The surface this binder covers on Ktr system potassium uptake protein A, a bacterial protein, is made mostly of β-strands, with exposed isoleucine, leucine and valine side chains flanked by polar and charged ones. The binder is a 79-residue minibinder that lays two helices across it.

Target sequence: MQYAVLGLGRFGSKLATSLFSRGGEVLAVDSDSDAVERIKDHVSHVAIADVTDELSLRSLGLQDMDVAVVAIGEMIETSILATALLKRLGVRRILSRAVNKSQAQILTEVGATEVFSLEDQMGDQIASRLIAPHILESITLSSGHSLVEILPLKSFIGKTLKELNLRAKAGINVIAIKRKVPSINERGENTIKVVLNDLPSPDEKITDDDILVVVGQDERISALSRSFEEEERI

Starting binder: PTKEEIIAEIEANKAFRMESMGVLESLKAKIKEIAQLEDKPLRERILKKVHLFLAILAKRIDYLQREIDDLEAELARKS

Here is the predicted structure of the unmutated complex.
Amino acid sequence: MQYAVLGLGRFGSKLATSLFSRGGEVLAVDSDSDAVERIKDHVSHVAIADVTDELSLRSLGLQDMDVAVVAIGEMIETSILATALLKRLGVRRILSRAVNKSQAQILTEVGATEVFSLEDQMGDQIASRLIAPHILESITLSSGHSLVEILPLKSFIGKTLKELNLRAKAGINVIAIKRKVPSINERGENTIKVVLNDLPSPDEKITDDDILVVVGQDERISALSRSFEEEERI
Amino acid sequence: PTKEEIIAEIEANKAFRMESMGVLESLKAKIKEIAQLEDKPLRERILKKVHLFLAILAKRIDYLQREIDDLEAELARKS
């Protein structure tokens, strides 16, 4: 797949190099020659260009890209113009970064296929790590309960559900275990498969590769999160 | 196991089953809320997770009822 990344700030540069390291054909574009110079050996192609110049985007072949990412959300006018031009060029998938709701709405209207906010997403991620760093997914219910996917405490590893007895001791019910196991895909390549055990036995031992699916009252889930904090302080 | 241990396990399983049924109903109600999300990729990811949790809870509720029935039968044999 051919990718274009417009804007080579910290996010755009990381995205471009990550796509390339995963086998993508990547065109990285920025008006700042220093940004281009830093990344040139880590992507397929680079260009120094003004992304609001239609002739420049055509000459670079943006119309032939499978995906274009507009990673310059903080320059609001530039991001909107670049997105509109990519749509005009007929790019099928256009992902545009936004820094506020008004920008996001306009980007969608001018042709972005998807709009994303680093600040909102990263703020939510950091808050989740600070409050409940081991909670990977959470569905909070009006009943005062939550369904969460959590990483096991270090003290859980190697023990059975029976030994832990979390229902009686912590008010937490482990209702399933998701386990990462080595696998071989249809091409003979090594990969990781997630296996769901939705009726784990009391004798099931917890491993480092587990994600626990638990239900409990919100205060019980919070108490468990504090136990993770205690383990990490040592 | 002693009679007292069986009674305690029955009570614990009944409490967990009741809690799980309440959670299941709340999760079903949350589906309507999630269906209103405008971000289609986010909506689809969350609904997939919700349906997985619904299936897990339903299976667990049925399992707990069978455990309760088995334990009540065991308790009756001890009287």
């Amino acid at each position: 797949m051919q990718y274009a990344v417009l804007g080579l700030g910290r996010f755009g540069s990381k995205l471009a190099t990550s796509l390339f390291s995963r086998g993508g054909e990547v065109l990285a574009v920025d008006s700042d020659s220093d940004a281009v110079e830093r990344i040139k050996d880590h992507v397929s192609h680079v260009a120094i260009a003004d992304v609001t110049d239609e002739l420049s985007l055509r000459s670079l072949g943006l119309q032939d890209m499978d995906v274009a990412v507009v990673a310059i959300g903080e320059m609001i006018e530039t991001s909107i113009l670049a997105t509109a031009l990519l749509k005009r060029l007929g790019v099928r998938r256009i992902l545009s970064r936004a820094v506020n709701k008004s920008q996001a709405q306009i980007l969608t209207e001018v042709g972005a296929t998807e709009v994303f906010s680093l600040e909102d997403q990263m703020g939510d991620q950091i808050a989740s790590r600070l409050i409940a760093p081991h909670i990977l997914e959470s569905i909070t219910l009006s009943s005062g309960h939550s369904l969460v996917e959590i990483l096991p405490l270090k003290s859980f590893i190697g023990k059975t559900l029976k030994e832990l007895n979390l229902r009686a001791k912590a008010g937490i019910n482990v209702i399933a275990i998701k386990r990462k196991v080595p696998s071989i895909n249809e091409r003979g390549e090594n990969t990781i498969k997630v296996v769901l055990n939705d009726l784990p036995s009391p004798d099931e031992k917890i491993t480092d590769d587990d994600i626990l699916v638990v239900v409990g009252q919100d205060e019980r889930i919070s108490a468990l999160s504090r136990s993770f904090e205690e383990e990490e302080r040592i | 196991p002693t009679k007292e241990e069986i009674i305690a396990e029955i009570e614990a399983n009944k409490a967990f089953r009741m809690e799980s049924m309440g959670v299941l109903e709340s999760l079903k109600a949350k589906i309507k809320e999630i269906a209103q999300l405008e971000d289609k990729p986010l909506r689809e990811r969350i609904l997939k997770k919700v349906h997985l949790f619904l299936a897990i809870l339903a299976k667990r509720i049925d399992y707990l009822q069978r455990e309760i029935d088995d334990l009540e039968a065991e308790l009756a044999r001890k009287s």

All structures here are computed, and each effect reflects how a predictive model rates the interface, with nothing measured in a laboratory. Each trial alters the best design so far, called the incumbent, and is compared with it. Substitutions are always in the binder.

In trial 1, what does Ile56Arg do in helix 2?

Prediction: The effect is strongly negative. Ile56 rests against the target's Ile175 and Ala176, and with arginine there the binder cannot be placed reliably. In this sequence the interface may depend on that nonpolar contact, though there is no trustworthy structure to confirm it. The starting design remains the incumbent.

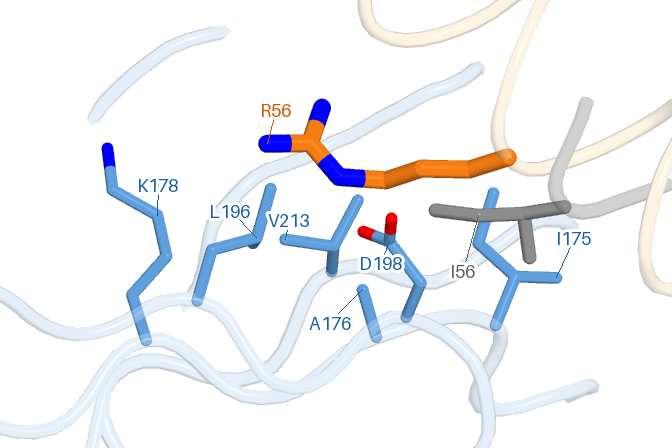
Ile56Arg is shown with the old side chain gray, the new one orange and target residues, including Ile175, Ala176 and Asp198, blue. Here and below, any dashes link polar atoms that lie close in one sampled model; the description keeps to bonds found in a majority of the models.

How does Leu52Phe, also in helix 2, fare in trial 2?

Prediction: It outperforms the start in silico and becomes the incumbent. Leucine only grazes the target's Leu196, whereas phenylalanine lies against both Leu196 and Val213. The larger ring probably fills this hydrophobic patch better, even though binder Lys30 and Leu57 lose some packing.

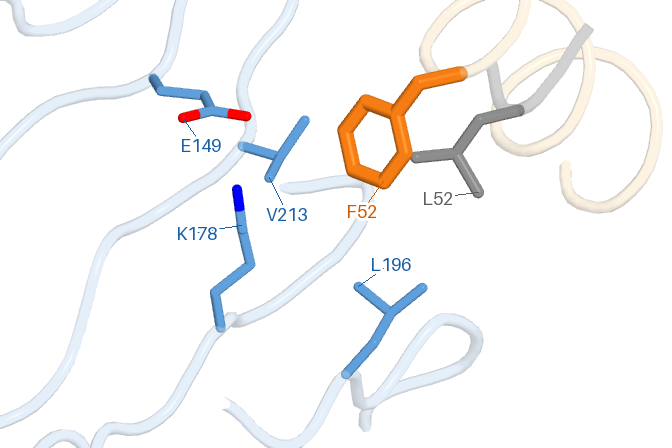
Leu52Phe is shown beside target Lys178, Leu196 and Val213.

What happens when trial 3 combines Ala12Trp and Val23Ser in helix 1?

Prediction: The pair is expected to weaken binding greatly and is dropped. Ala12 hardly reaches the target's Arg167, while Val23 sits against target His145, Leu147 and Val215. The variant has no dependable bound structure. A small polar serine plausibly suits that largely nonpolar site poorly, but the bulky tryptophan could also contribute.

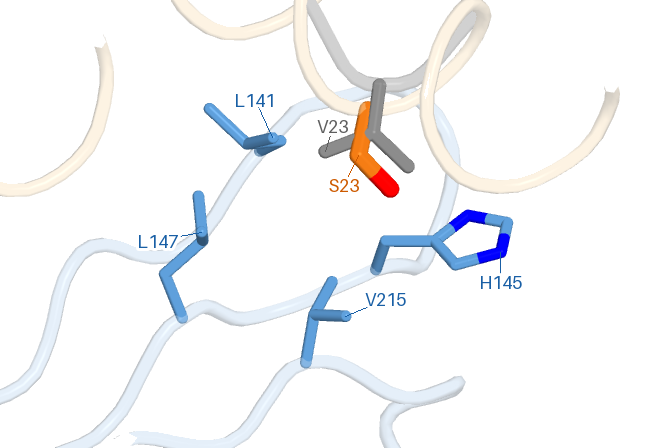
Val23Ser is laid onto the earlier pose, near target His145, Leu147 and Val215.

What comes of Arg60Phe, in helix 2, in trial 4?

Prediction: The variant underperforms in silico, so the incumbent stays. Arg60 brushes the target's Val174, Ile175, Leu199 and Pro200. Phenylalanine settles on Ile175, as does binder Leu57, and binder Asn13 gains a hydrogen bond to target Arg167. These added contacts do not explain the decline.

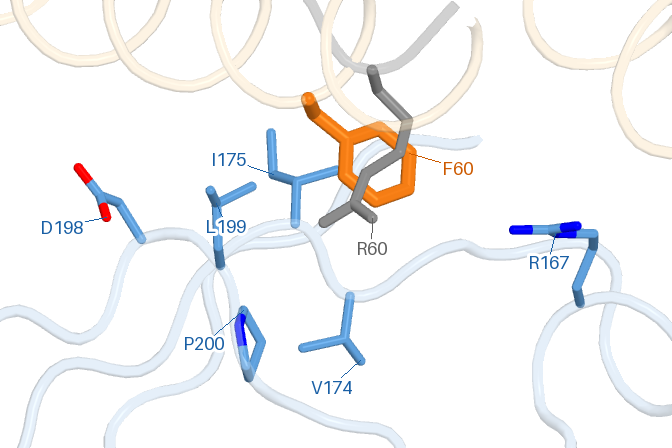
Arg60Phe is shown with target Val174, Ile175, Leu199 and Pro200.

Trial 5 pairs Phe16Asn in helix 1 with Val50Gly in helix 2. What follows?

Prediction: The effect is positive, and both substitutions are carried forward. Phe16 leans on the target's Arg167 and Asn173, while asparagine keeps the Arg167 contact and hydrogen-bonds to Asn173. Glycine gives up most of Val50's contact with target Ile139. Elsewhere, binder Leu27, Phe52 and Arg60 gain packing on target Leu141, Lys178 and Ile175, respectively. An amide may suit its polar neighbors better than a ring, but neither substitution can be credited alone.

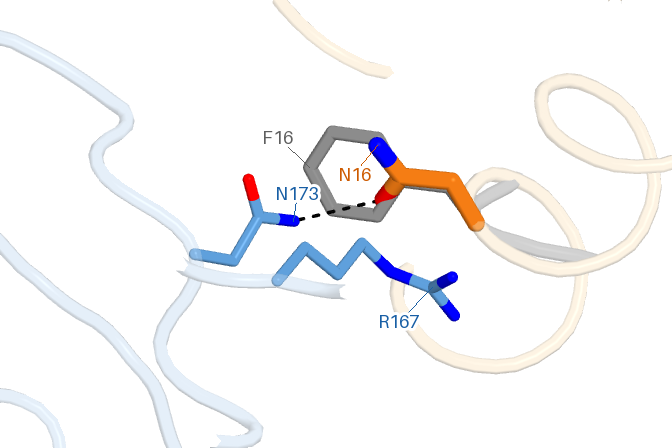
Phe16Asn is shown by target Arg167 and Asn173, with the old binder laid onto the new pose.

How do Asn16Arg and Lys30Ala, both in helix 1, affect the design in trial 6?

Prediction: They weaken modelled binding sharply, and neither is kept. Asn16 hydrogen-bonds to the target's Asn173 and Lys30 lies against target Leu141, but the variant finds no convincing placement. Repulsion between the new arginine and target Arg167 is one possible cause, and the loss of lysine's long side chain is another.

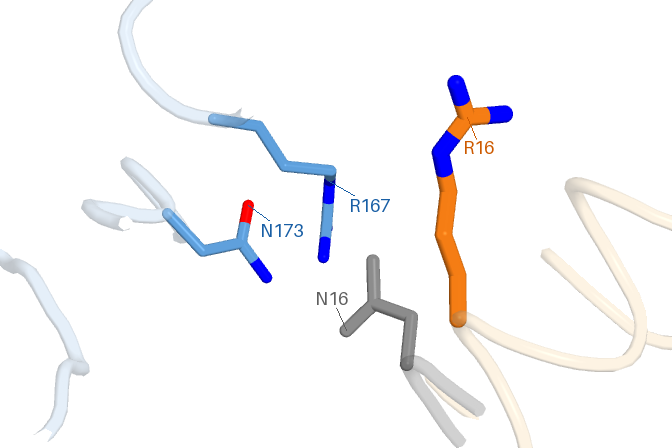
Asn16Arg is shown next to target Arg167 and Asn173.

What does Ile56Arg do in trial 7, now that the incumbent has changed?

Prediction: The effect is neutral, and Ile56 stays. Arginine preserves isoleucine's contacts with the target's Ile175, Ala176 and Leu196 and adds a salt bridge to Asp198, while binder Lys59 loses its packing on target Leu199. The substitutions adopted since trial 1 apparently let the interface accommodate arginine.

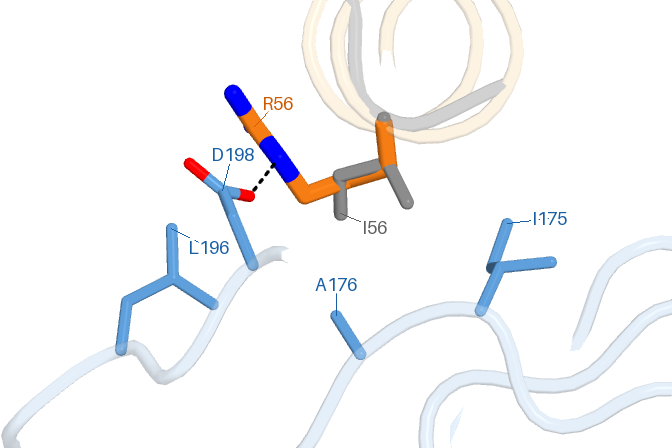
Ile56Arg is shown among target Ile175, Ala176, Leu196 and Asp198, with the old binder laid onto the new pose.

In trial 8, what is the effect of Asn16His with Glu19Pro in helix 1?

Prediction: The variant underperforms by a wide margin in silico and is set aside. Histidine hydrogen-bonds to the target's Arg167, where asparagine bonded to Asn173. Proline loses Glu19's hydrogen bond to target His145 and its salt bridge to Arg167, and binder Val23 comes off target Leu147. Since proline also tends to disrupt helices, it is the likelier cause, although it is not tested alone.

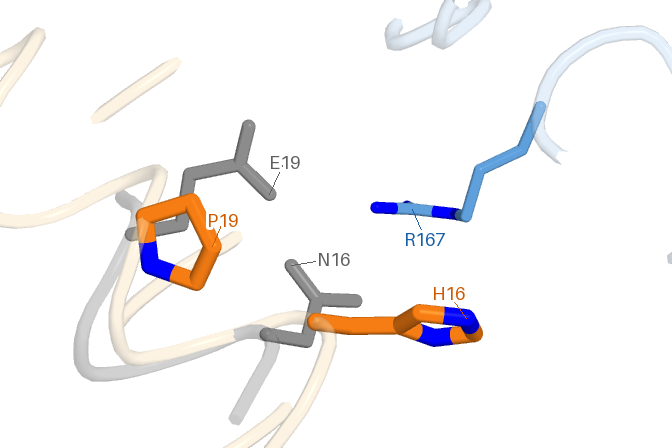
Asn16His and Glu19Pro are shown near target Arg167, with the old binder laid onto the new pose.

How does Arg60Phe fare on the present incumbent in trial 9?

Prediction: It is expected to strengthen binding and is adopted. Arg60 now rests on the target's Ile175, and phenylalanine covers both Ile175 and Asn173. Packing shifts elsewhere too, with binder Leu57 replacing Val23 against target Leu147. This variant differs from that of trial 4 only by Asn16 and Gly50, so the ring's value depends on context. Perhaps removing Phe16 leaves it room near target Asn173.

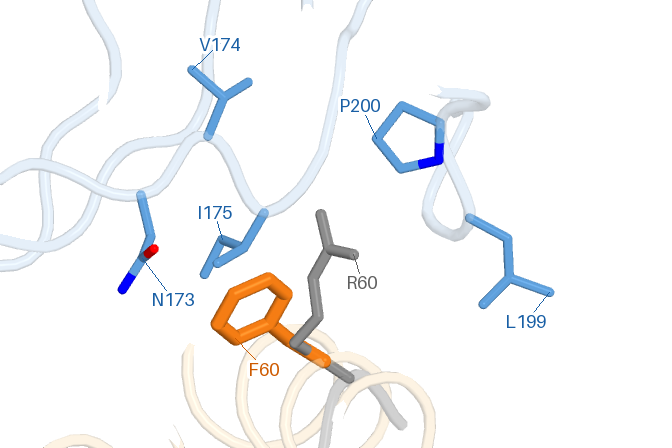
Arg60Phe is shown with target Asn173, Ile175 and Leu199.

What do Val23Asp in helix 1 and Leu57Trp in helix 2 bring in trial 10?

Prediction: Their effect is strongly negative, leaving the incumbent unchanged. Val23 touches the target's His145 and Val215, and Leu57 touches target Leu147. No reliable complex emerges for the variant. Burying a charge and crowding in a large ring could each disturb this hydrophobic area.

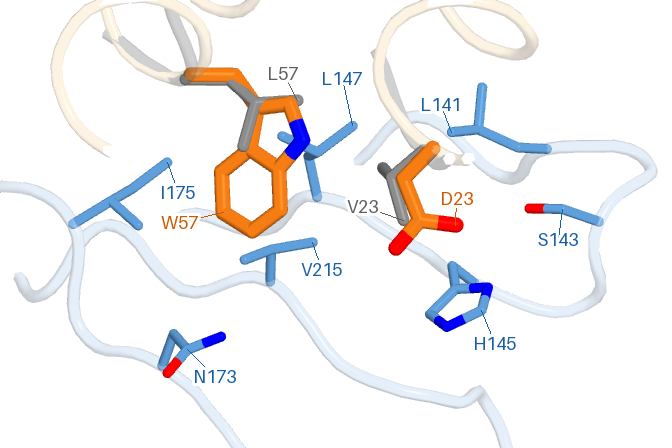
Val23Asp and Leu57Trp are laid onto the earlier pose, near target His145, Leu147, Ile175 and Val215.

What does trial 11 show for Ser26Ala in helix 1?

Prediction: Modelled binding is about the same, and serine stays. Both side chains lie against the target's Leu141, suggesting that the hydroxyl adds little. Binder Leu57 loses its contact with target Leu147 at no evident cost.

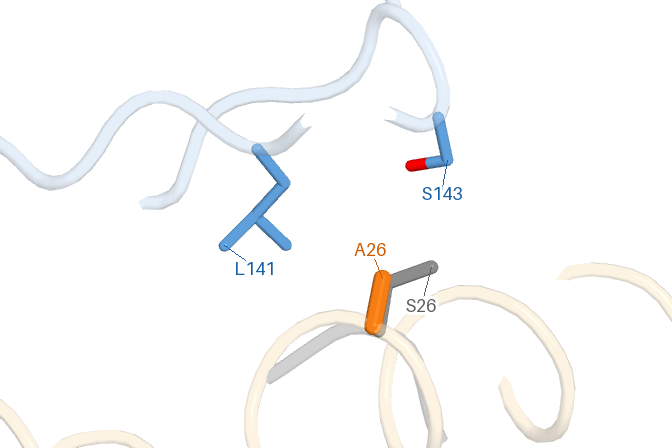
Ser26Ala is shown beside target Leu141 and Ser143.

Trial 12 joins Glu19Asp in helix 1 to Phe53Tyr in helix 2. How does the pair do?

Prediction: It underperforms in silico and is not retained. The shorter aspartate keeps the hydrogen bond to the target's His145 but loses the salt bridge to Arg167. Tyrosine retains most of Phe53's packing and hydrogen-bonds to target Glu149, but leaves Val148. Binder Leu27 and Phe52 also slip off target Ile139 and Val213, respectively. Either the lost charge pair or the disturbed packing could be responsible.

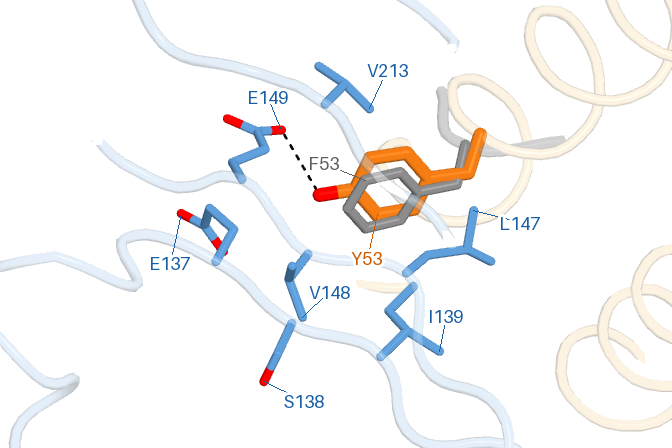
Phe53Tyr is shown among target Ile139, Leu147, Val148, Glu149 and Val213.

What about Glu19Ser on its own, in trial 13?

Prediction: This substitution is expected to weaken binding, so Glu19 stays. Serine scarcely reaches the target's His145, and both the hydrogen bond there and the salt bridge to Arg167 disappear. With no other contacts changing, glutamate's length and charge seem to be what this site rewards.

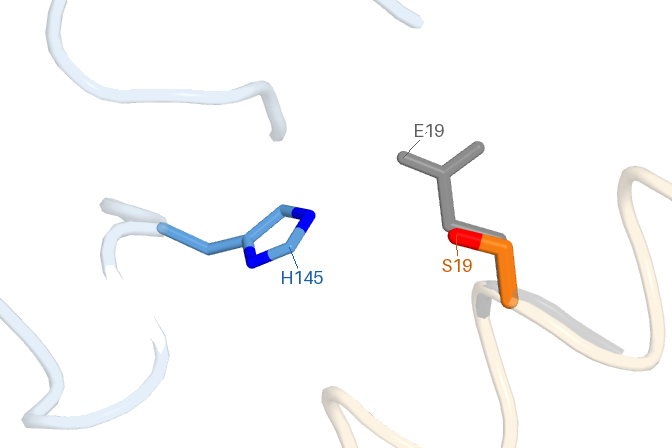
Glu19Ser is shown by target His145, with the old binder laid onto the new pose.

In trial 14, what results from Ser26Asp and Gln36Lys in helix 1?

Prediction: The variant is level with the incumbent in silico and is not adopted. Aspartate keeps serine's contact with the target's Leu141 and adds hydrogen bonds to the side chains and backbone of target Ser142 and Ser143. Binder position 36 makes no lasting contact either way. The new bonds may only repay the cost of stripping water from these polar groups.

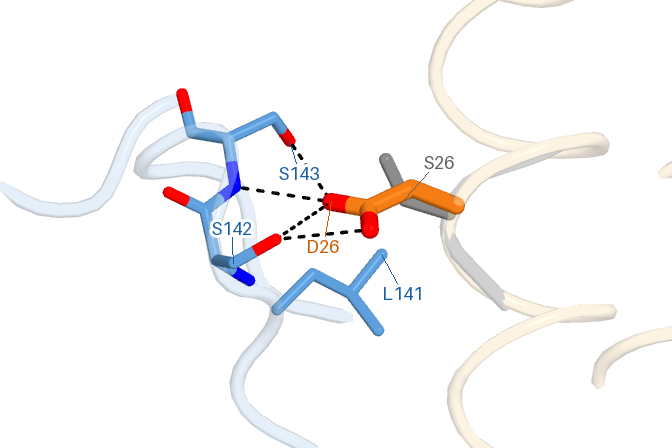
Ser26Asp is shown near target Leu141, Ser142 and Ser143, with the old binder laid onto the new pose.

How does the design respond to Val23Gln, in helix 1, in trial 15?

Prediction: The effect is large and negative, and valine is retained. Glutamine still touches the target's His145 and Val215 and even hydrogen-bonds to His145, but binder Lys30 and Leu57 lose their packing on target Leu141 and Leu147. A polar group probably fits poorly here, in line with the serine and aspartate variants.

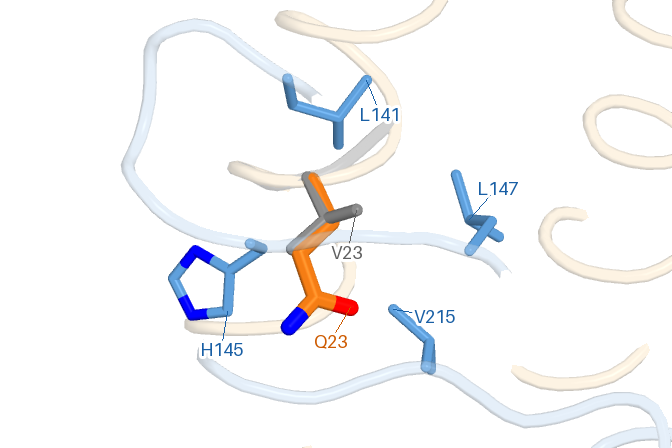
Val23Gln is shown among target Leu141, His145, Leu147 and Val215.

What does Lys49Gln, in helix 2, do in trial 16?

Prediction: Computed binding is essentially unchanged, and lysine stays. Both residues lie against the target's Glu137 and Ile139. Glutamine trades a salt bridge to target Glu137 and a hydrogen bond to the Ser138 backbone for a hydrogen bond to Glu149, an exchange that may roughly balance.

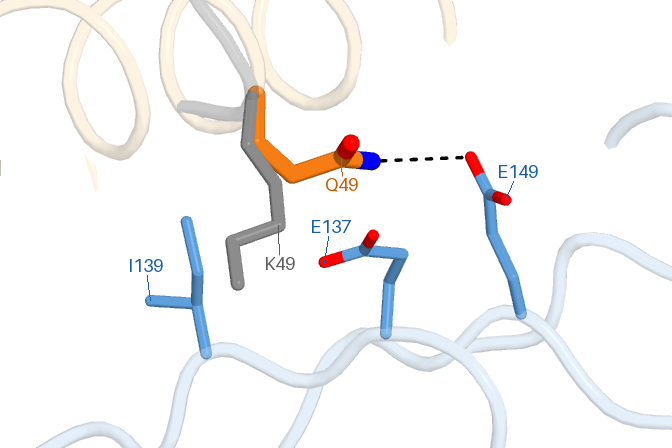
Lys49Gln is shown with target Glu137, Ile139 and Glu149, with the old binder laid onto the new pose.

What follows from Phe52Trp and Phe60Ile, both in helix 2, in trial 17?

Prediction: The pair underperforms heavily in silico and is discarded. Phe52 covers the target's Leu196 and Val213, and Phe60 covers target Asn173 and Ile175, but the variant's position is uncertain. Tryptophan may be too large for its site, or isoleucine a poor replacement for a flat ring.

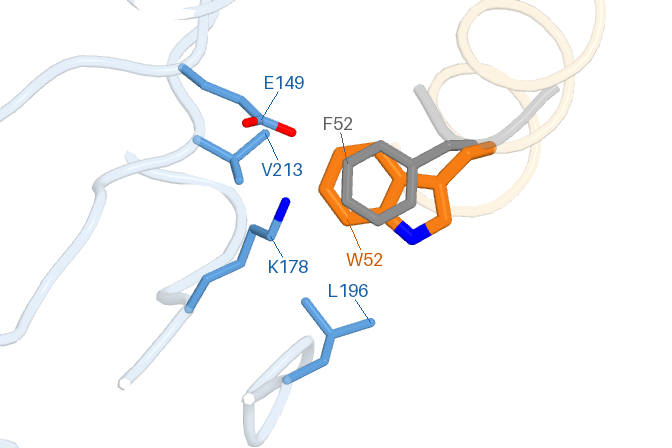
Phe52Trp is laid onto the earlier pose, near target Lys178, Leu196 and Val213.

In trial 18, how do Ile46Glu and Ile56Arg act together in helix 2?

Prediction: They strengthen modelled binding, and both are kept. Binder position 46 has no stable target contact before or after. Arg56 gives up isoleucine's contact with the target's Ala176, keeps Ile175, Leu196 and Asp198, and forms a salt bridge to Asp198. Binder Phe60 also reaches target Leu199. The same bridge brings no net gain in trial 7, so the benefit may depend on Phe60, Glu46 or both.

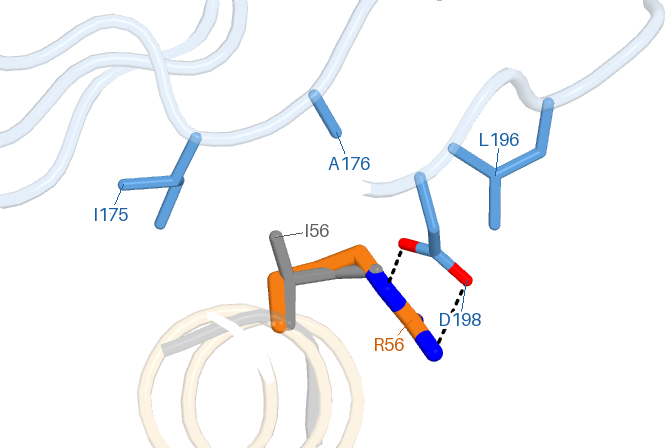
Ile56Arg is shown beside target Ile175, Ala176, Leu196 and Asp198, with the old binder laid onto the new pose.

The design from trial 18 is the best overall and far outperforms the start in silico, with a confidently modelled interface. It carries Phe16Asn, Ile46Glu, Val50Gly, Leu52Phe, Ile56Arg and Arg60Phe.

Final binder: PTKEEIIAEIEANKANRMESMGVLESLKAKIKEIAQLEDKPLRERELKKGHFFLARLAKFIDYLQREIDDLEAELARKS

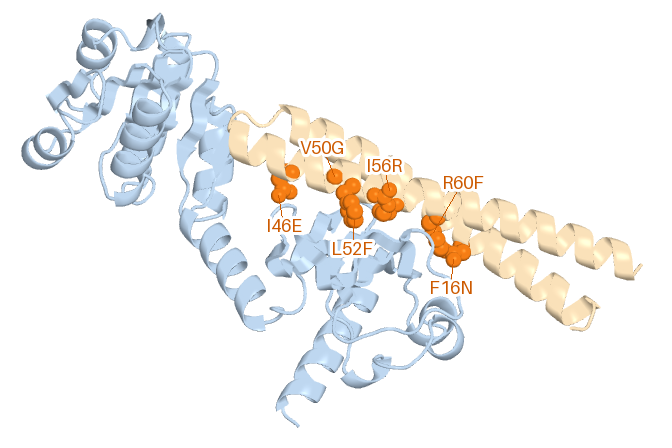
The whole final complex is shown with the target pale blue, the binder pale orange and the side chains that differ from the start as orange spheres.

What does this target want from a binder?

The predictions favor a hydrophobic center laid across the target's strands. On the binder, that means a compact nonpolar residue such as valine at 23, phenylalanine at 52 against target Leu196 and Val213, and, once Asn16 and Gly50 are present, phenylalanine at 60 over target Ile175. Binder Leu27 and Phe53 cover target Ile139 and Leu147, although no trial isolates their contribution.

Around that center, the predictions favor matched polar groups. The clearest is binder Glu19, which reaches the target's His145 and Arg167. Binder Asn16 bonds to target Asn173, and binder Arg56 joins Lys59 in pairing with target Asp198, but each of these two substitutions improves the design only in a trial with a second change. Binder positions 26 and 49 tolerate the alternatives tried.

The changes to avoid are polar or charged residues at 23 and shorter side chains or proline at 19. Arginine or histidine at 16 and tryptophan at 12, 52 or 57 are also suspect, though they appear only in paired substitutions. Extra hydrogen bonds do not by themselves ensure stronger predicted binding, and a substitution that underperforms in one sequence can be worth trying again after its neighbors change.